# Fitting a nanobody to an Excalibur domain protein

The target, an Excalibur calcium-binding domain-containing protein from Deinococcus: MHRLIRPLLPLLLCGAAHATPAWVMPVTKLYPVPNQTSAPVRTLNARTALNLNRCYALWCDVQFGATRGWILRAAVNTTGDCRRLVPLGLKDLRRTEAAYHTSRDPNRNGVACEPMDRPLLGR

The starting nanobody: QVQLVESGGGLVRTGGSLRLSCAASGSDLRNSVFKWYRQAPGLQREWIATIISSDLTFYASSVEGRFTGSRENEETVYLYLNNLEPEDTAVYYCEVELAATYRSYWGQGTQVTVSS

Folding the sequences together gives this model.
């Protein structure tokens, strides 16, 4: 006689496969569309965690709980270096943006994660 | 410095169609976001569309289903205006947002006039 069925814990881990963990640094408005004159669906407290899909220009497509929406890119940070950040659209980051850090700005020109097609002149 | 030029406006009958174009130049426009606005006489400027790519577009409820945005390349977007009504008469403006300059830029507008 053979026992038995084992519950599969790994199913819970597979449910997070497309999430990129992120957070907002300041208090941040979540919009239904990438347009600042639209009414926000909510306000997120500083350091609120969310999932980042991708950023386009100055906007990021995010998931907060059951809500999908848009936030200004300047508020968003995540872990990792420019190899992780650039494919997410977190590139050409200015010092005033949450994702800016000197470790992400190797040529120290005040712009982090410049794309590979821009020459690093070796300073 | 980015320059935007809107074009394709004109006079059209009710129920007619137009294609507006917005061409940007003077900077690298990779990873930019384009937006369309309109302003009728005596009214405030109204957001009507955001175009990230041809597959990622957003519309105000006043134009959804009638207007369609598309993006030909990094520098050029279109707005297709279908089933036009006299209340669509306005100056149509294009805006582009750029991460690389951390700024947005505006065109001078193109007039759309819809007659009965």
């Amino acid at each position: 006689m053979h026992r038995l069925i084992r519950p599969l814990l790994p199913l819970l881990l597979c449910g997070a496969a497309h999430a990129t963990p992120a957070w907002v640094m300041p208090v941040t408005k979540l919009y239904p569309v990438p347009n600042q004159t639209s009414a926000p669906v909510r306000t997120l407290n500083a350091r609120t965690a969310l999932n980042l899909n991708r950023c386009y220009a100055l906007w990021c497509d995010v998931q907060f709980g059951a809500t999908r929406g848009w936030i200004l890119r300047a508020a968003v940070n995540t872990t990792g270096d420019c190899r992780r950040l650039v494919p997410l659209g977190l590139k050409d980051l200015r010092r005033t943006e949450a994702a800016y850090h000197t470790s992400r700005d190797p040529n120290r020109n005040g712009v982090a994660c410049e794309p590979m097609d821009r020459p690093l002149l070796g300073r | 410095q980015v320059q935007l030029v809107e074009s394709g406006g004109g006079l059209v009958r009710t129920g007619g169609s137009l294609r507006l174009s917005c061409a940007a130049s003077g900077s690298d426009l990779r990873n930019s976001v384009f937006k369309w606005y309109r302003q009728a006489p005596g009214l405030q400027r109204e957001w009507i569309a955001t175009i990230i790519s041809s597959d990622l577009t957003f519309y105000a409820s006043s134009v959804e289903g009638r207007f369609t945005g598309s993006r030909e390349n990094e520098e050029t977007v279109y707005l297709y205006l279908n089933n036009l009504e006299p209340e669509d008469t306005a100056v149509y403006y294009c805006e582009v947002e750029l991460a690389a300059t951390y700024r947005s830029y505006w065109g001078q507008g193109t007039q759309v006039t819809v007659s009965s």

The site centres on target strand residues Y56 and W70, flanked by loops carrying V33, P34, A57 and L58. Charged target residues, including R54, K91, D92 and R94, lie alongside. Numbering runs sequentially along each chain, without an antibody scheme. All structures and binding effects here are predictions and may be mistaken.

1. Is predicted binding lower or higher after N31D+L98K? Higher. In CDR1, N31 hydrogen-bonds to target K91. Aspartate keeps the backbone hydrogen bond to target A57 and forms salt bridges with both K91 and R54, a natural fit between two positive charges. In CDR3, K98 loses leucine's faint contact with target L58. The salt bridges are the likelier source of the gain, though the substitutions arrive together. This becomes the working design.

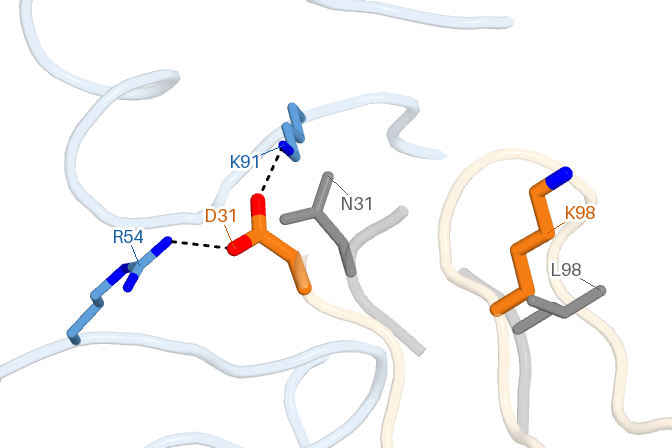
N31D+L98K with target R54 and K91, showing old side chains in gray, new ones in orange and target residues in blue. The close-ups each come from a single predicted structure, whose polar contacts are dashed; some don't hold up in repeat predictions, and the text doesn't count them.

2. After R30D+V33T, is the binder expected to bind more or less avidly? Less avidly, it seems. Position 30 in CDR1 has no lasting contact either way. Nearby, binder V33 rests against target Y56 and A57, which the more polar threonine only grazes. Hydrogen bonds from binder D31 to target A57 and binder E97 to target W59 also disappear, suggesting a loosened fit. Neither substitution is kept.

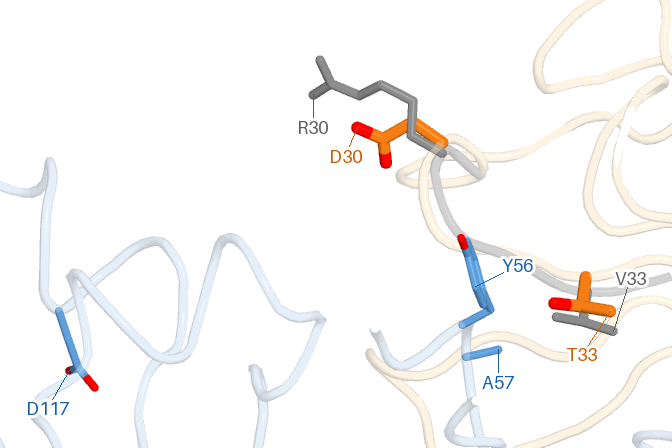
R30D+V33T with target Y56, A57 and D117.

3. Does S32I+F58L affect modelled binding? It seems to: binding weakens sharply. S32 in CDR1 only brushes target A57, while F58 in CDR2 lies against target V33, P34 and W70. The variant has no reliable docked structure, so its contacts cannot tell us which substitution does the harm. Both are dropped.

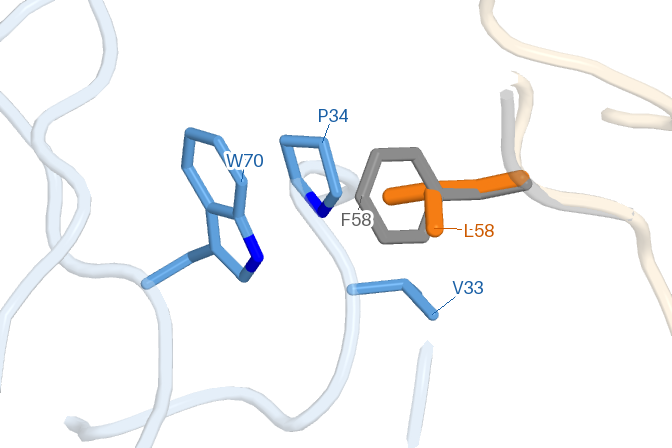
F58L with target V33, P34 and W70, the variant overlaid on the earlier design's pose.

4. Is R30V+I52V a predicted improvement over the working design? No, it's a long step backward. V30 picks up only a glancing contact with target K91. In CDR2, I52 reaches both target Y56 and W70, whereas valine, one carbon smaller, reaches just Y56. That may leave the aromatic patch underfilled, though R30V could share the blame.

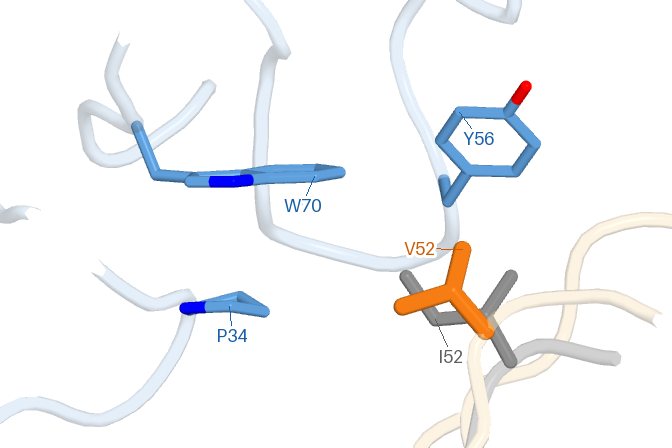
I52V with target P34, Y56 and W70.

5. True or false: V33W+L56H makes the binder weaker in the model. True, much weaker. Binder V33 and L56, the latter in CDR2, both normally cover target Y56. Tryptophan adds considerable bulk and histidine adds polarity, either of which might spoil that fit. With no trustworthy placement for the variant, this remains a guess.

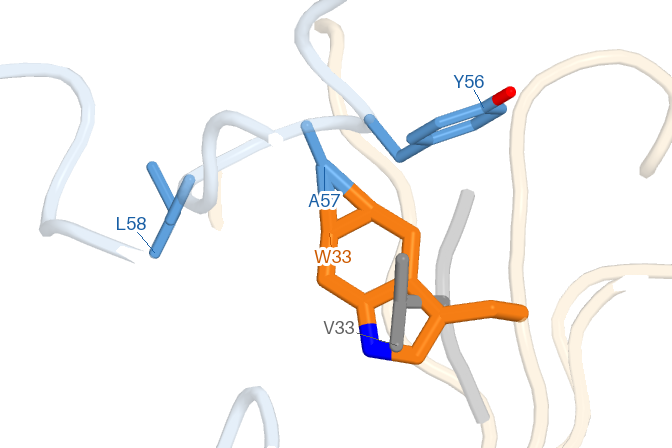
V33W with target Y56, A57 and L58.

6. Is computed binding lower or higher after F58L alone? Far lower. Again the binder finds no convincing position, so this substitution is enough to account for the loss in variant 3. Leucine is still hydrophobic, but it presumably cannot replace a broad, flat ring spanning target V33, P34 and W70. F58 stays.

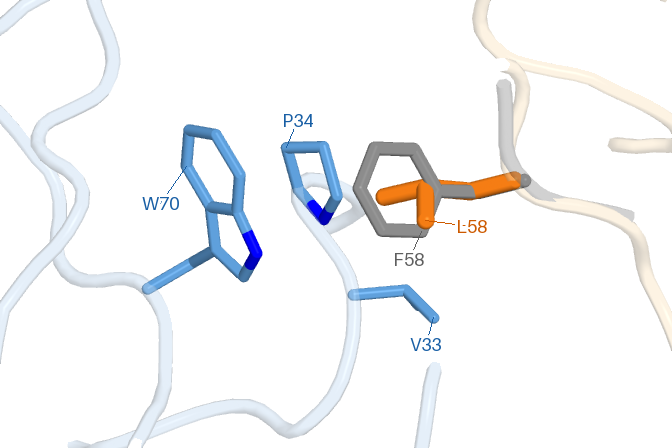
F58L with target V33, P34 and W70, the variant superimposed on the earlier design's pose.

7. After K35R+F58L, is the binder predicted to bind more or less avidly? Much less avidly, it seems. K35 in CDR1 normally donates a hydrogen bond to the backbone of target P34. Arginine could in principle do likewise, but the complex is too uncertain to read. Since F58L is so damaging alone, we learn only that K35R fails to rescue it.

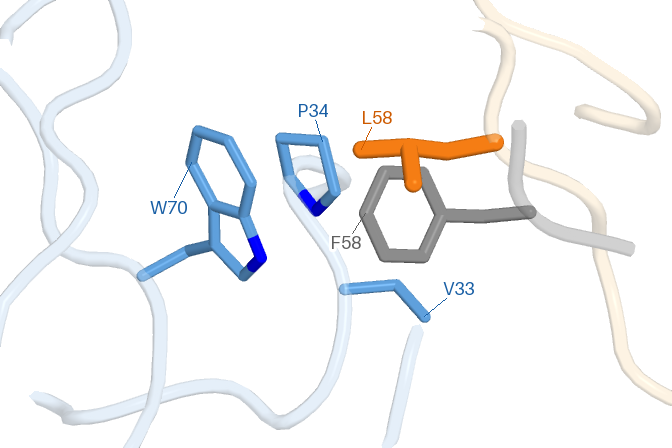
F58L with target V33, P34 and W70.

8. Does R30K+V33T affect predicted binding? It seems to: binding weakens. K30 gains a salt bridge with target D117, but T33 touches Y56 without A57, and binder D31 again loses its backbone bond to A57. Both variants containing V33T share that loss, which points toward threonine without isolating it. The working design stands.

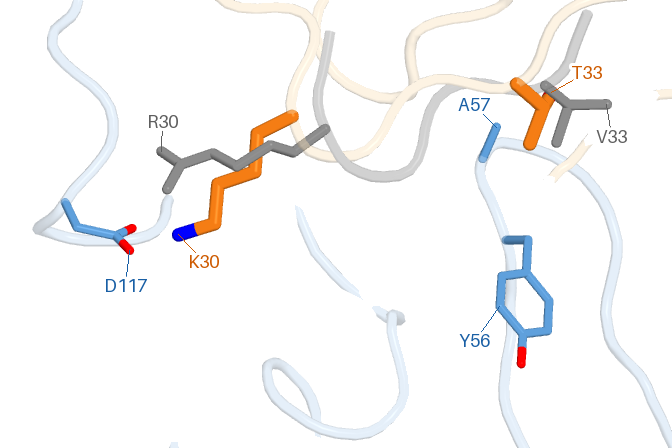
R30K+V33T with target Y56, A57 and D117.

9. Is G26E a modelled improvement over the working design? No, it's on par. Neither glycine nor glutamate at this CDR1 position holds a contact with the target, so the added charge apparently has nothing to act on. It is not adopted here.

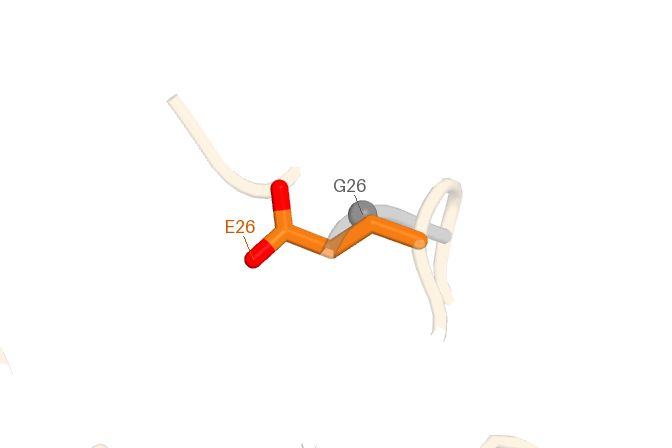
G26E, with no target residue close enough to draw.

10. True or false: D28T+L56F weakens predicted binding. True, it becomes weaker. In CDR1, T28 gives up aspartate's light contact with target R118. F56 keeps leucine's contact with target Y56 and adds W70, which looks helpful, so the contacts don't readily explain the result. The missing negative charge or an awkward fit for the ring could be responsible.

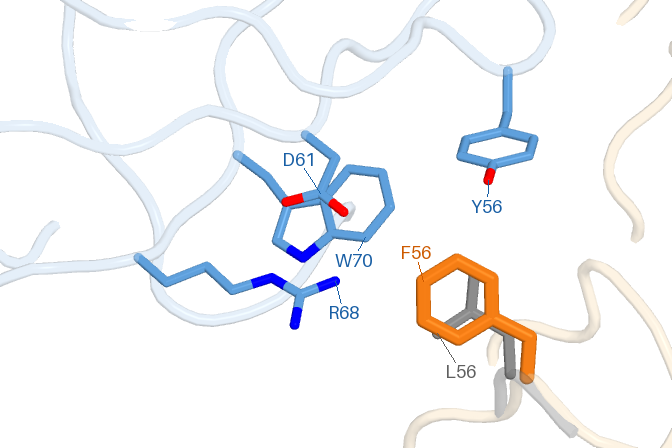
L56F with target Y56, D61, R68 and W70.

11. Is expected binding lower or higher after D28E+Y102H? Neither; essentially the same. The longer E28 forms a salt bridge with target R118. In CDR3, H102 preserves tyrosine's packing against target L58, R94 and E97, and adds hydrogen bonds to target R73 and E97. Perhaps these polar contacts merely repay the cost of displacing water. Neither substitution is carried forward.

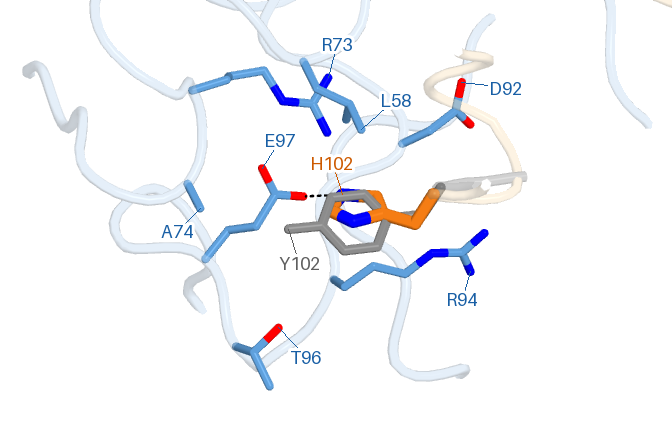
Y102H with target L58, R73, R94 and E97 among the surrounding residues.

12. After G26E+K98L, does the modelled binder bind more or less avidly? More avidly, it seems. E26 still has no partner, and the restored L98 just brushes target A57, where lysine held no contact. G26E alone was neutral, so leucine probably deserves the credit. So faint a contact explains little, and leucine may instead help shape CDR3. This also suggests that N31D drove the gain in variant 1. Both substitutions enter the working design.

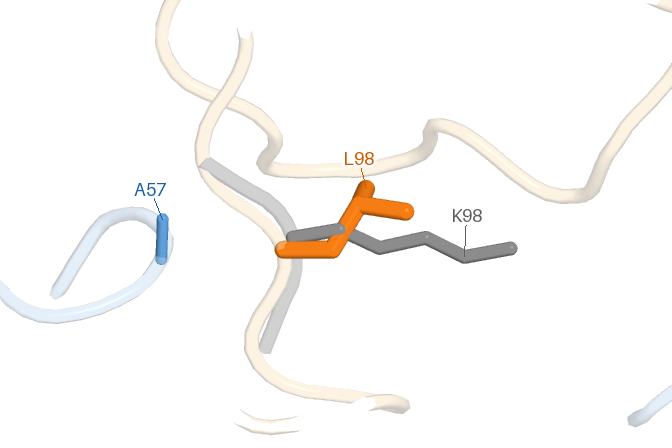
K98L with target A57.

13. Does R30P+I52F affect computed binding? It doesn't appear to. Proline removes the salt bridge that R30 now makes with target D117. F52 keeps target Y56 and trades W70 for P34 and A57. Binder D31 loses its R54 salt bridge, A57 backbone bond and K91 packing, while CDR3 gains contacts with target L58, D92 and E97. The gains and losses may cancel, and the working design stays as it is.

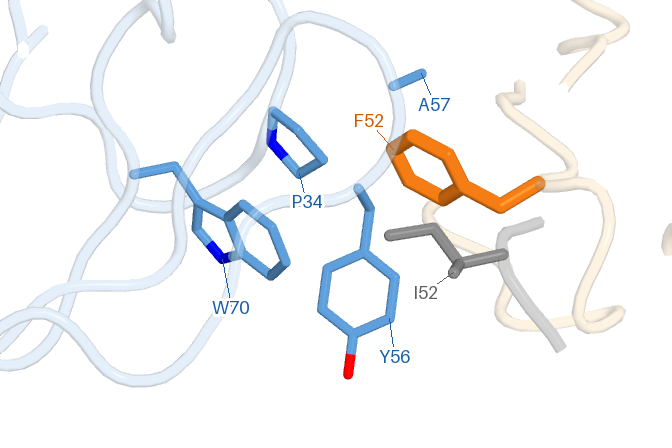
I52F with target P34, Y56, A57 and W70.

14. Is A99Y a predicted improvement over the working design? No, it's a large step backward. In CDR3, A99 sits against target A57. Tyrosine instead lies against target K91 and D92 and hydrogen-bonds to K91, while binder D31 loses its own packing on that lysine. The ring is probably too bulky for this spot.

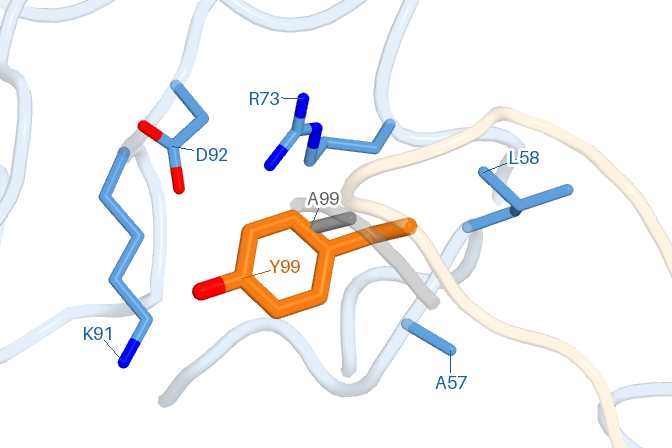
A99Y with target A57, L58, R73, K91 and D92.

15. True or false: T50S makes the binder weaker in the prediction. True, it becomes weaker. T50 in CDR2 presses against target P34, which serine hardly reaches. Serine keeps the hydroxyl but lacks the methyl group, so that small nonpolar contact with the proline ring seems to matter. T50 stays.

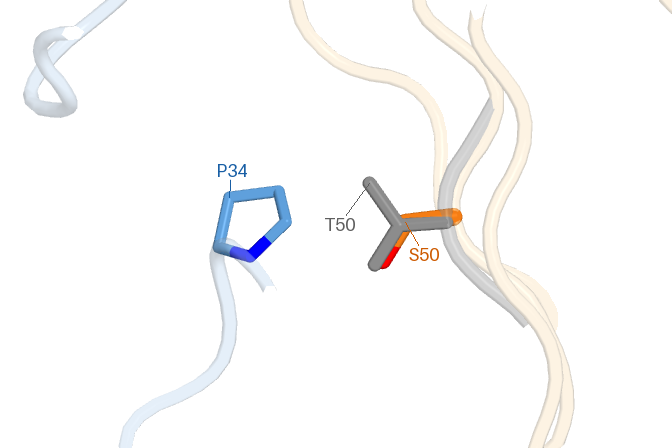
T50S with target P34.

16. Is predicted binding lower or higher after A99S? Higher. In place of alanine's contact with target A57, serine hydrogen-bonds to target R73, D92 and the backbone of K91, and also rests against K91. Binder D31 gains contact with target Y56, and binder T101 gains a backbone hydrogen bond to target R94. A small hydroxyl group seems to satisfy this polar corner without tyrosine's crowding. The substitution is kept.

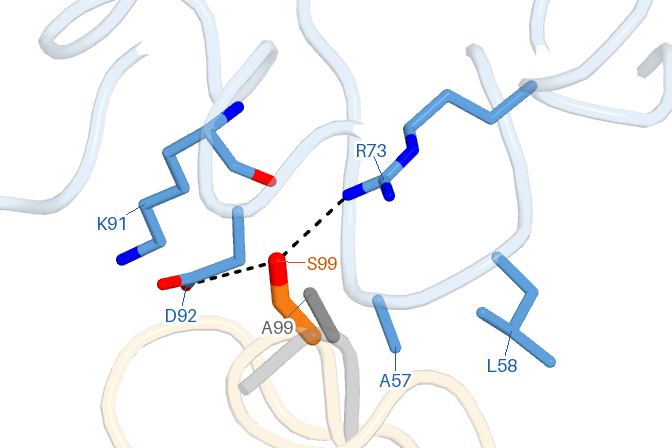
A99S with target A57, L58, R73, K91 and D92.

The best design carries G26E+N31D+A99S, with position 98 back to leucine. Its predicted binding is far better than that of the starting nanobody, and its interface is modelled with confidence.

Its sequence: QVQLVESGGGLVRTGGSLRLSCAASESDLRDSVFKWYRQAPGLQREWIATIISSDLTFYASSVEGRFTGSRENEETVYLYLNNLEPEDTAVYYCEVELSATYRSYWGQGTQVTVSS

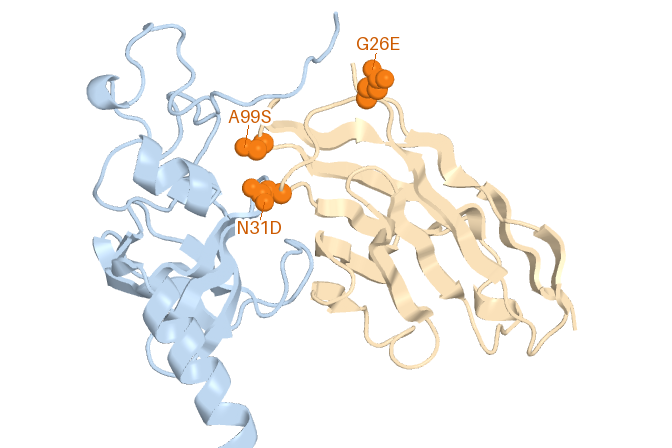
The whole final complex, with the target in pale blue, the binder in pale orange and side chains that differ from the start as orange spheres.

For this target, the predictions favor a close hydrophobic fit with well-placed polar groups beside it. Binder F58 supplies an aromatic ring across target V33, P34 and W70, and T50 adds a methyl group against P34. Nonpolar side chains at binder positions 33, 52 and 56 cover target Y56, though the evidence there comes from paired substitutions. On the charged side, the predictions favor aspartate at binder position 31, between target R54 and K91, and serine at 99, among target R73, K91 and D92. Leucine appears preferable to lysine at binder position 98, while 26 looks tolerant.

The changes to avoid, by the same predictions, are leucine at binder position 58, serine at 50 and a bulky ring at 99, and probably threonine or tryptophan at 33. Extra salt bridges toward target D117 and R118 bring no evident gain in the combinations tried.